Minibinder design against a Saprospiraceae DUF3293 protein

The target is a DUF3293 domain-containing protein from a Saprospiraceae bacterium; the sequence used may be one domain of it.

Target sequence: MSKPVIVIRKVEDSPDWVDRELLTAYIRTEYRGENDAVLHIGCALPPMLLRRLSNNRIRTLAVLTAWNPASVLLPEKENRLRTRALKEDLSLAGTTFWRGFNVDPGGCWPAEESFWAFGIDAARAVALGRRYGQNALVWWEPGATPALWWL

Starting design, a helical minibinder of 68 residues: SDEIAEQFQAAAEMVRRMRRHSDDPETRRRLREVERELARHAANPTDDEKEFHRRQKELFQRAAKALA

Predicted starting complex, target first:
Amino acid sequence: MSKPVIVIRKVEDSPDWVDRELLTAYIRTEYRGENDAVLHIGCALPPMLLRRLSNNRIRTLAVLTAWNPASVLLPEKENRLRTRALKEDLSLAGTTFWRGFNVDPGGCWPAEESFWAFGIDAARAVALGRRYGQNALVWWEPGATPALWWL
Amino acid sequence: SDEIAEQFQAAAEMVRRMRRHSDDPETRRRLREVERELARHAANPTDDEKEFHRRQKELFQRAAKALA
Repeated sequence: MSKPVIVIRKVEDSPDWVDRELLTAYIRTEYRGENDAVLHIGCALPPMLLRRLSNNRIRTLAVLTAWNPASVLLPEKENRLRTRALKEDLSLAGTTFWRGFNVDPGGCWPAEESFWAFGIDAARAVALGRRYGQNALVWWEPGATPALWWL
Repeated sequence: SDEIAEQFQAAAEMVRRMRRHSDDPETRRRLREVERELARHAANPTDDEKEFHRRQKELFQRAAKALA
């Protein structure tokens, strides 16, 4: 029986045991992709990105990182090796992806390398986020705003 | 649960990879201890999500200190 993810678009959506400062940082994060695209939790996608996804018949988007599992800071060298491993996982599965960067505008966290995985199924996205020990991934599907999926 | 056991097992494999990235014997020893403890949790997983996240974070903090 699969463990359900917790869907969060604002602090009030989360369980009490999730650290509020940490969750606030996730929500305010700029999830940057290619072509100047930026995602924000709970906010509509940029119109240009929406049109591109529609034109290419892409119905899912996950933002995945291998950096700093469980929000525990690792040395940059280790985080880069983990990013390479995640890229290989996506490539071997034939997943179309962009490179991205997750940027904390408050400056409390260093920027983290990420990937925007297009057309990935939900179960695969969850499996990857869990494989890399992540607290959360970002999920988008048509008709909704990006959400955190707490793993 | 089975999913929490799988998450602990993935965490153990992750720490094993960190260990293989290091040539320092003391770092390798500390990471092996973390790896073994994660594997023990995989064999006896909690069903409590809060407890899972607490245990995983604590053990990753130990791994991060070993790498520092």

The site on the target includes a largely nonpolar loop (Pro69, Ala70 and Val72 to Pro75), the helical residues Glu78 and Arg82, and the stretch from Arg130 to Asn135. Lys3, Trp17 and the C-terminal Trp150 and Leu151 also belong to it. The binder meets this surface with its first and third helices. Every structure and every verdict on binding here comes from computation, not experiment.

The first candidate carries A64I, and the modelled interface deteriorates sharply. The binder's Ala64, in the third helix, only grazes the target's Val72, Leu73 and Leu74. With isoleucine there, the binder cannot be placed reliably. A larger hydrophobic group might seem suited to such neighbours, but there is probably too little room for it.

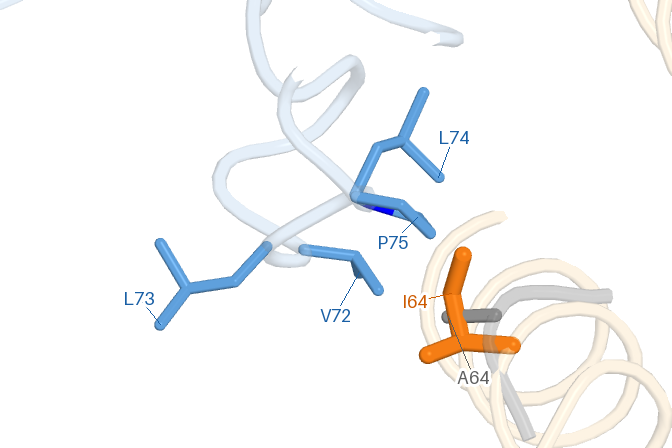
A64I beside the target's Val72, Leu73, Leu74 and Pro75, with the old side chain gray, the new one orange and target residues blue. The close-ups each come from a single predicted structure, whose polar contacts are dashed; the text counts only contacts that most of the models share.

With A64F, the modelled interface again deteriorates severely. The new ring does pack against the target's Pro69, Val72 and Leu74. However, the binder's His21 loses its hydrogen bond to target Glu78 and its contact with Leu81, and binder Leu67 comes off target Pro75. The bulky ring seems to win local contact by pushing other parts of the binder away.

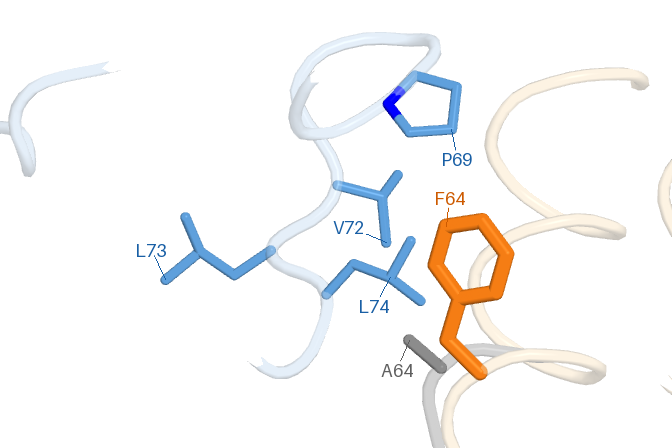
A64F with the target's Pro69, Val72, Leu73 and Leu74.

Pairing E49L with F60S makes the modelled interface deteriorate greatly, leaving no dependable pose. In the starting design, these third-helix residues touch separate patches: Glu49 lies against the target's Lys3, and Phe60 covers its Pro69, Ala70 and Val72. Replacing that ring with a small polar serine is a plausible cause, though the two mutations cannot be separated.

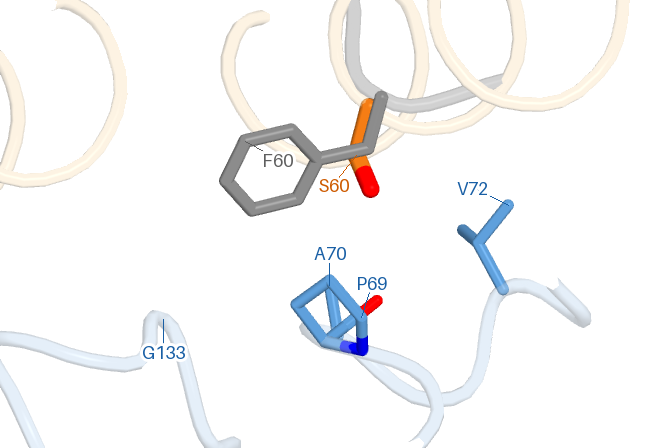
F60S overlaid on the earlier design's pose, with the target's Pro69, Ala70, Val72 and Gly133.

The next candidate combines S22K and Q56R, and the modelled interface improves. Binder position 22, in a loop, has no consistent target contact as either serine or lysine. In the third helix, Gln56 only brushes the target's Gly133, whereas the longer arginine packs against it. Meanwhile, binder Ala10 loses contact with target Arg131, and binder His21 loses its hydrogen bond to target Glu78. Arg56 makes the more visible gain, but the credit belongs to the pair. Both mutations are carried forward in what is now the best design so far.

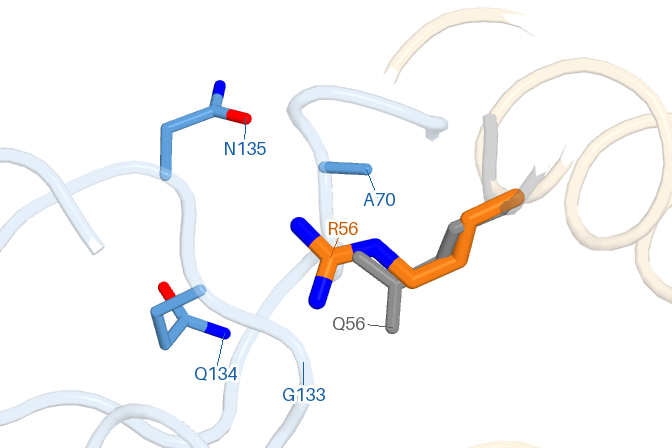
Q56R with the target's Ala70, Gly133, Gln134 and Asn135.

H21N leaves the modelled interface essentially unchanged. The binder's His21, at the end of the first helix, rests on the target's Leu81, which the smaller asparagine hardly reaches. That contact appears to contribute little, and histidine stays.

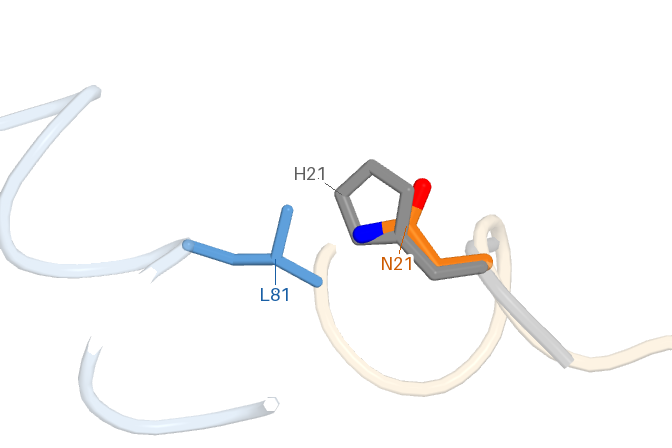
H21N beside the target's Leu81.

When Q61L and A64V are made together, the modelled interface deteriorates drastically and the binder's placement becomes uncertain. Binder Gln61 had packed against the target's Val72, with Ala64 lightly touching the same loop. Either mutation could be responsible, but valine branches close to the backbone, as isoleucine does, and the result fits a shortage of space at position 64.

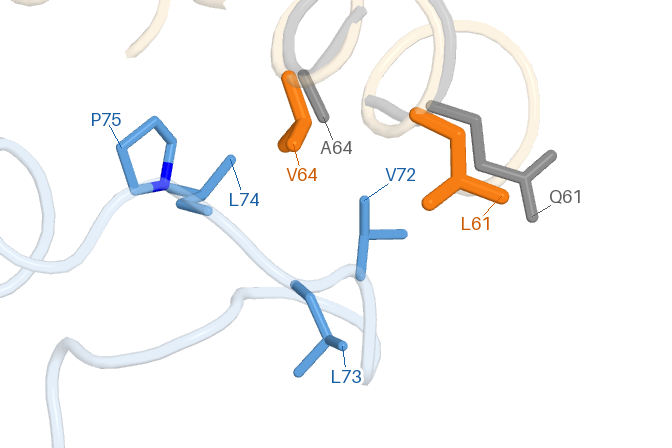
A64V and Q61L overlaid on the earlier design's pose, with the target's Val72, Leu73, Leu74 and Pro75.

R56I causes the modelled interface to deteriorate steeply. Where the binder's arginine lay against target Gly133, isoleucine just skims target Ala70. Binder Lys57 also loses its packing on target Val72, and binder Phe60 its packing on Gly133. A hydrogen bond from binder Gln7 to target Lys3 does not make up for this. A short, branched, nonpolar side chain seems a poor substitute for arginine's reach and polar tip.

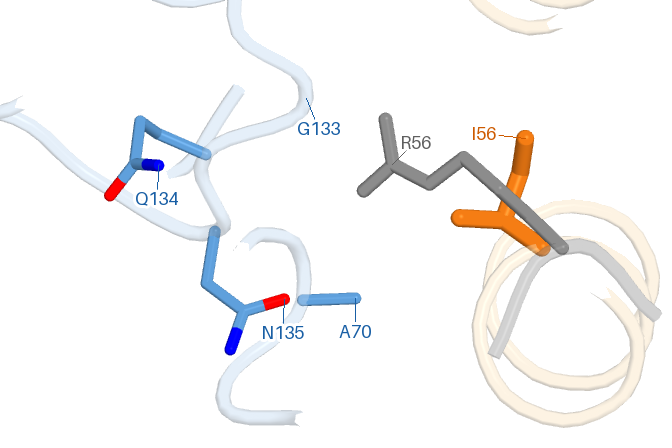
R56I with the target's Ala70, Gly133, Gln134 and Asn135.

The candidate with L67R sees the modelled interface deteriorate heavily. Leu67, near the end of the binder's third helix, packs against the target's Pro75 and Glu78. Arginine might be expected to pair with that glutamate, yet it keeps only the proline contact, and binder Phe60 slips off target Gly133. Leucine's compact nonpolar shape probably matters more here than a nearby opposite charge.

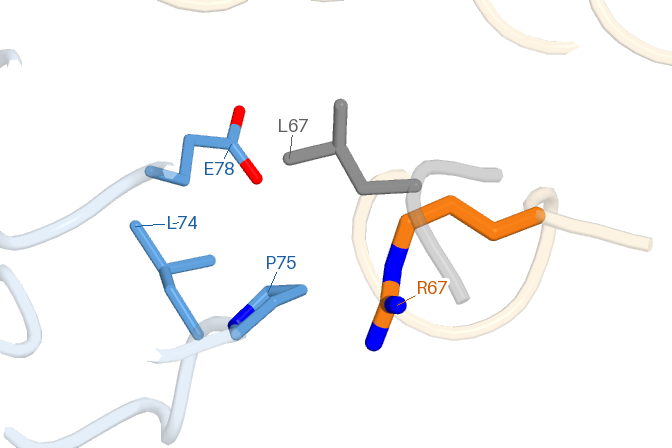
L67R with the target's Leu74, Pro75 and Glu78.

After M14R, the modelled interface deteriorates so far that no trustworthy pose remains. Met14, in the binder's first helix, nestles among the target's Pro69, Arg82 and Tyr132. Methionine is flexible and uncharged, so it can fit against a proline, an aromatic ring and the stem of an arginine. The substitution probably forces a positive charge into this space, next to the target's own Arg82.

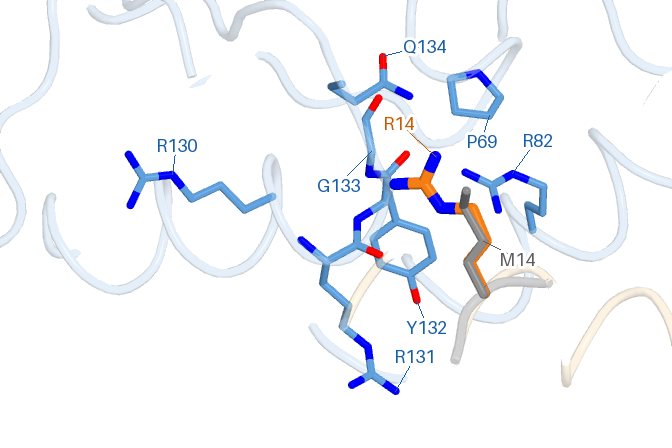
M14R overlaid on the earlier design's pose, with the target's Pro69, Arg82 and Arg130 to Gln134.

H21K and K50E together make the modelled interface deteriorate, though less severely. Binder position 21 still packs on the target's Leu81, and position 50, in the third helix, still packs on its Trp17, so the contacts do not explain the loss. Bringing a negative charge near the target's Asp16 could be unfavorable, but K50E is not tested alone.

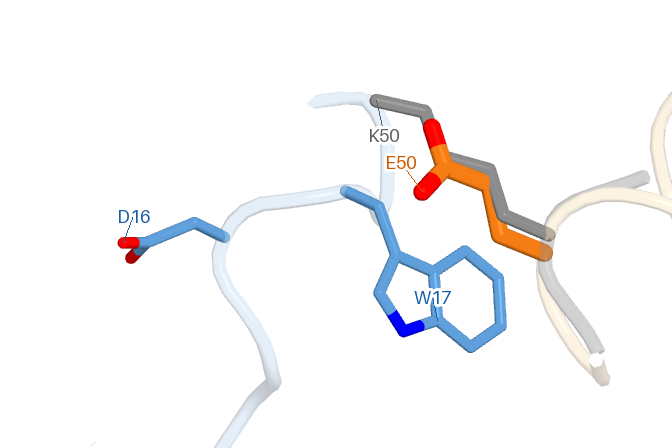
K50E with the target's Asp16 and Trp17.

Q7Y comes paired with L67M, and the modelled interface deteriorates by a wide margin. In the binder's first helix, Gln7 had packed on target Arg130, while tyrosine merely grazes target Gly133. Methionine at 67 keeps leucine's contacts with target Pro75 and Glu78. Elsewhere, binder His53 loses its hydrogen bond to the backbone of target Leu151, and binder Arg56 trades packing on target Gly133 for a hydrogen bond to Asn135. The tyrosine looks the likelier source of the disruption, although methionine is not cleared.

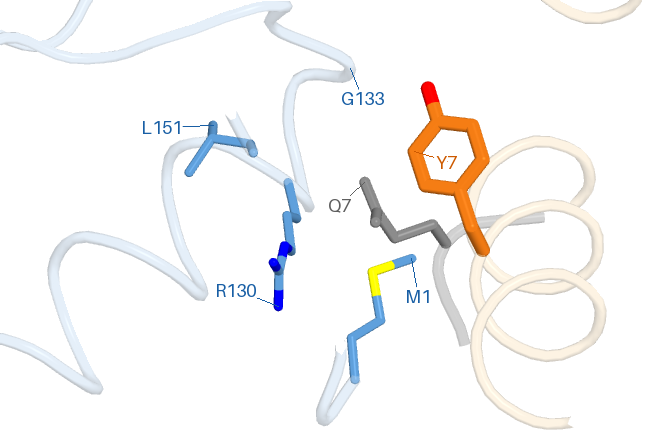
Q7Y with the target's Met1, Arg130, Gly133 and Leu151.

With R56K, the modelled interface deteriorates despite the conserved charge. Lysine makes only glancing contact with the target's Ala70, Gly133 and Gln134, and binder Phe60 stops packing on Ala70 and Gly133. The loss is smaller than with isoleucine, which suggests that length or charge helps, while arginine's broad, flat guanidinium group adds something lysine lacks.

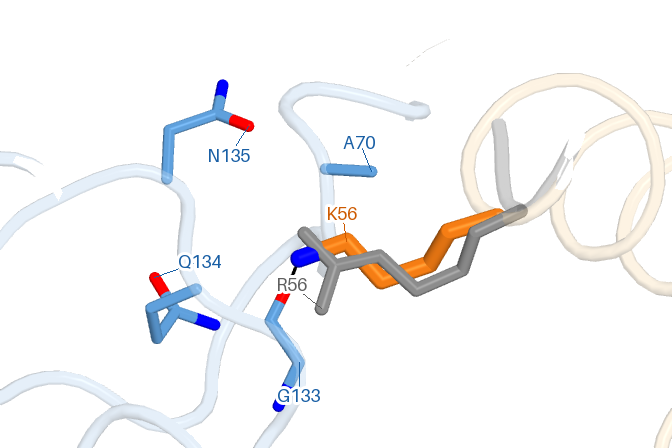
R56K with the target's Ala70, Gly133, Gln134 and Asn135.

For F60L, the modelled interface holds about steady. Leucine keeps the contacts with the target's Pro69 and Val72 but gives up Ala70 and Gly133, while binder Ala10 gains contact with target Arg131. Together with the earlier serine candidate, this suggests that position 60 needs hydrophobic bulk more than aromaticity. Phenylalanine is retained.

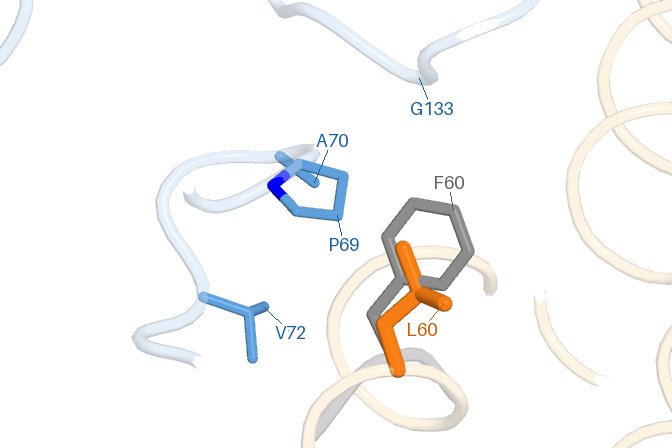
F60L with the target's Pro69, Ala70, Val72 and Gly133.

The combination of E49K and R56Y makes the modelled interface deteriorate sharply. In the best design so far, binder Glu49 packs on target Trp17. Lysine keeps that contact and adds a hydrogen bond to the backbone of target Leu151, but also brings its positive charge close to target Arg130. Tyrosine at 56 packs on target Gly133, as arginine did. Charge repulsion, the loss of arginine, or both could be responsible; keeping the Gly133 contact is evidently not enough.

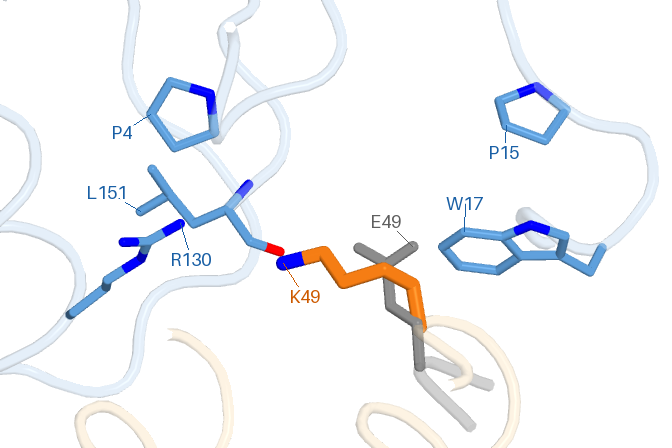
E49K with the target's Pro4, Pro15, Trp17, Arg130 and Leu151.

E3Q removes a charge from the binder's first helix, and the modelled interface deteriorates. Glu3 packs on the target's Ser2 and forms a salt bridge with its Arg130. Glutamine, of nearly the same shape, keeps the packing but loses the salt bridge, so the negative charge is very likely what this position contributes.

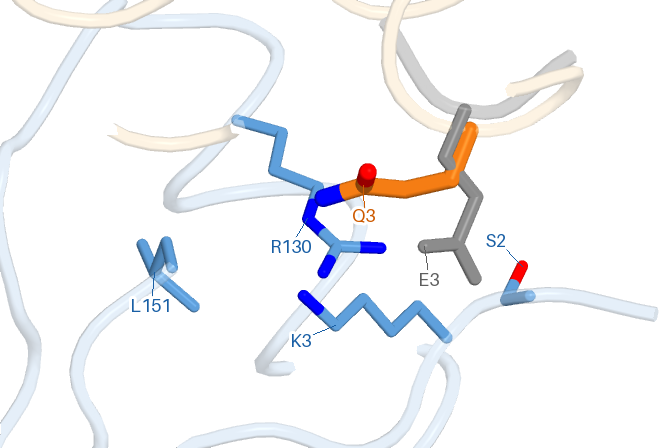
E3Q with the target's Ser2, Lys3, Arg130 and Leu151.

With Q7R, the modelled interface improves. Like glutamine, the arginine packs on the target's Arg130, and it also reaches the backbone of target Leu151 to form a hydrogen bond. That bond apparently outweighs both the closeness of the two positive charges and the loss of binder Arg56's packing on target Gly133. The binder's nearby Glu3 may soften the repulsion. Q7R joins S22K and Q56R in the best design so far.

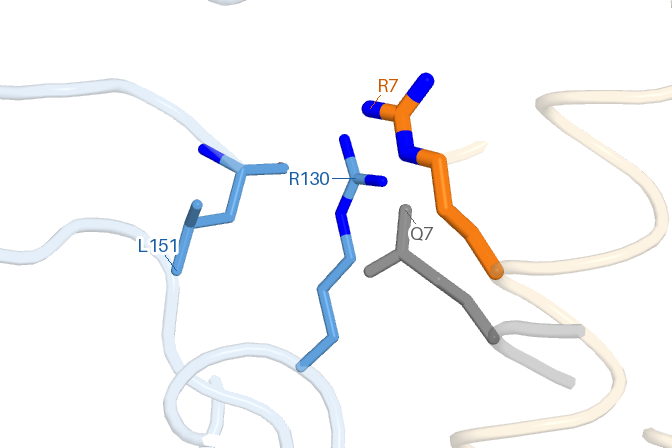
Q7R with the target's Arg130 and Leu151.

R17W produces no appreciable change in the modelled interface. The binder's Arg17, in the first helix, packs on target Arg131 and hydrogen bonds to its backbone, at the cost of bringing like charges together. Tryptophan instead lies against the target's Leu81, Arg82 and Ala85. The two arrangements seem to be worth about the same, and the mutation is not kept.

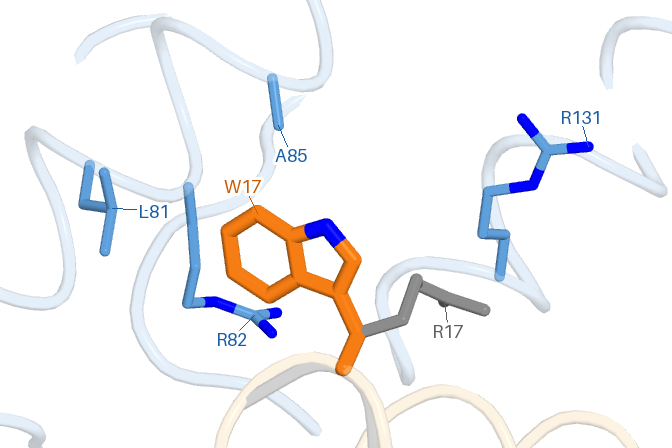
R17W with the target's Leu81, Arg82, Ala85 and Arg131.

The modelled interface stays roughly level with K57V. Lys57, in the binder's third helix, packs on target Val72, while valine only brushes Ala70 and Val72. Other contacts shift: binder Glu49 and Lys50 stop packing on target Trp17, though Glu49 now hydrogen bonds to it. Binder Glu3 leaves target Lys3, binder Met14 gains target Arg131, and binder Asp48 approaches the like-charged target Asp16. These changes appear to cancel, and lysine stays.

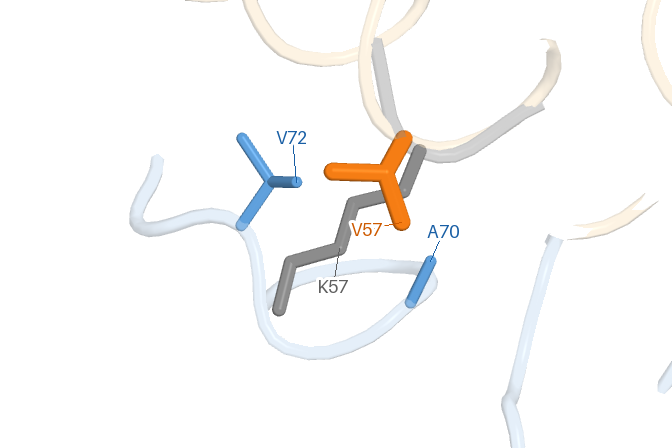
K57V with the target's Ala70 and Val72.

K57R likewise leaves the modelled interface much as it was. Arginine preserves the packing on target Val72 and adds a hydrogen bond to the backbone of target Ala70. The extra bond brings no clear predicted gain, so position 57 seems tolerant, and the mutation is not carried forward.

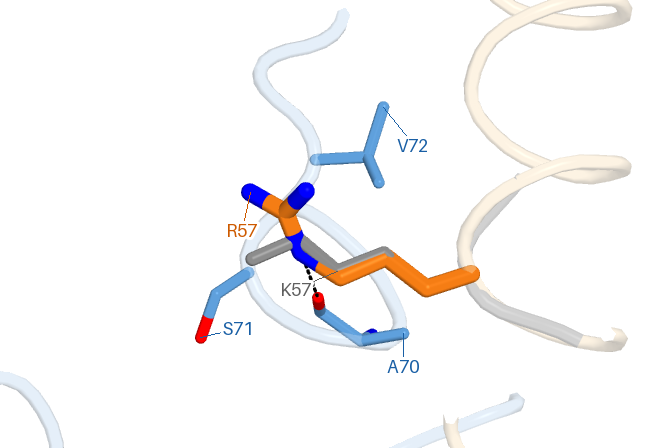
K57R with the target's Ala70, Ser71 and Val72.

The best design overall carries Q7R, S22K and Q56R. Its modelled interface is confidently predicted and greatly improved over the start. In this model the binder's Lys22 forms a salt bridge with the target's Glu78, a contact not seen when it was introduced and a further reason not to credit Arg56 alone for that step.

Final sequence: SDEIAERFQAAAEMVRRMRRHKDDPETRRRLREVERELARHAANPTDDEKEFHRRRKELFQRAAKALA

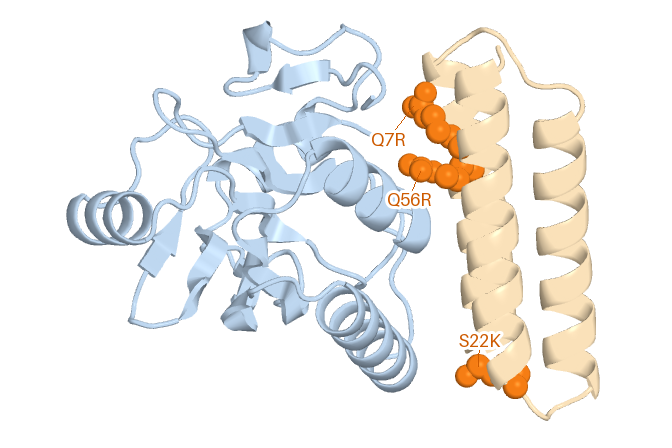
The whole final complex, with the target pale blue, the binder pale orange and side chains that differ from the start as orange spheres.

The predictions favor a binder that covers the target's Pro69 to Pro75 loop with well-fitted nonpolar side chains. On the binder, that means methionine at 14 against target Pro69, Arg82 and Tyr132, phenylalanine or leucine at 60, leucine at 67, and a small alanine at 64. Around this core, they favor glutamate at 3 to pair with target Arg130, arginine at 7 to reach the backbone of target Leu151, and arginine at 56 together with lysine at 22. Binder Glu49, Lys50 and His53 lie against target Trp17, with His53 also bonding to the Leu151 backbone. Binder positions 17, 21 and 57 accept the single substitutions tried with little predicted effect.

The predictions disfavor added bulk at binder position 64, arginine at 14 or 67, loss of the charge at 3, and lysine or isoleucine at 56. Serine at 60, tyrosine at 7 and charge reversals at 49 or 50 also call for caution, though each was seen only alongside another mutation.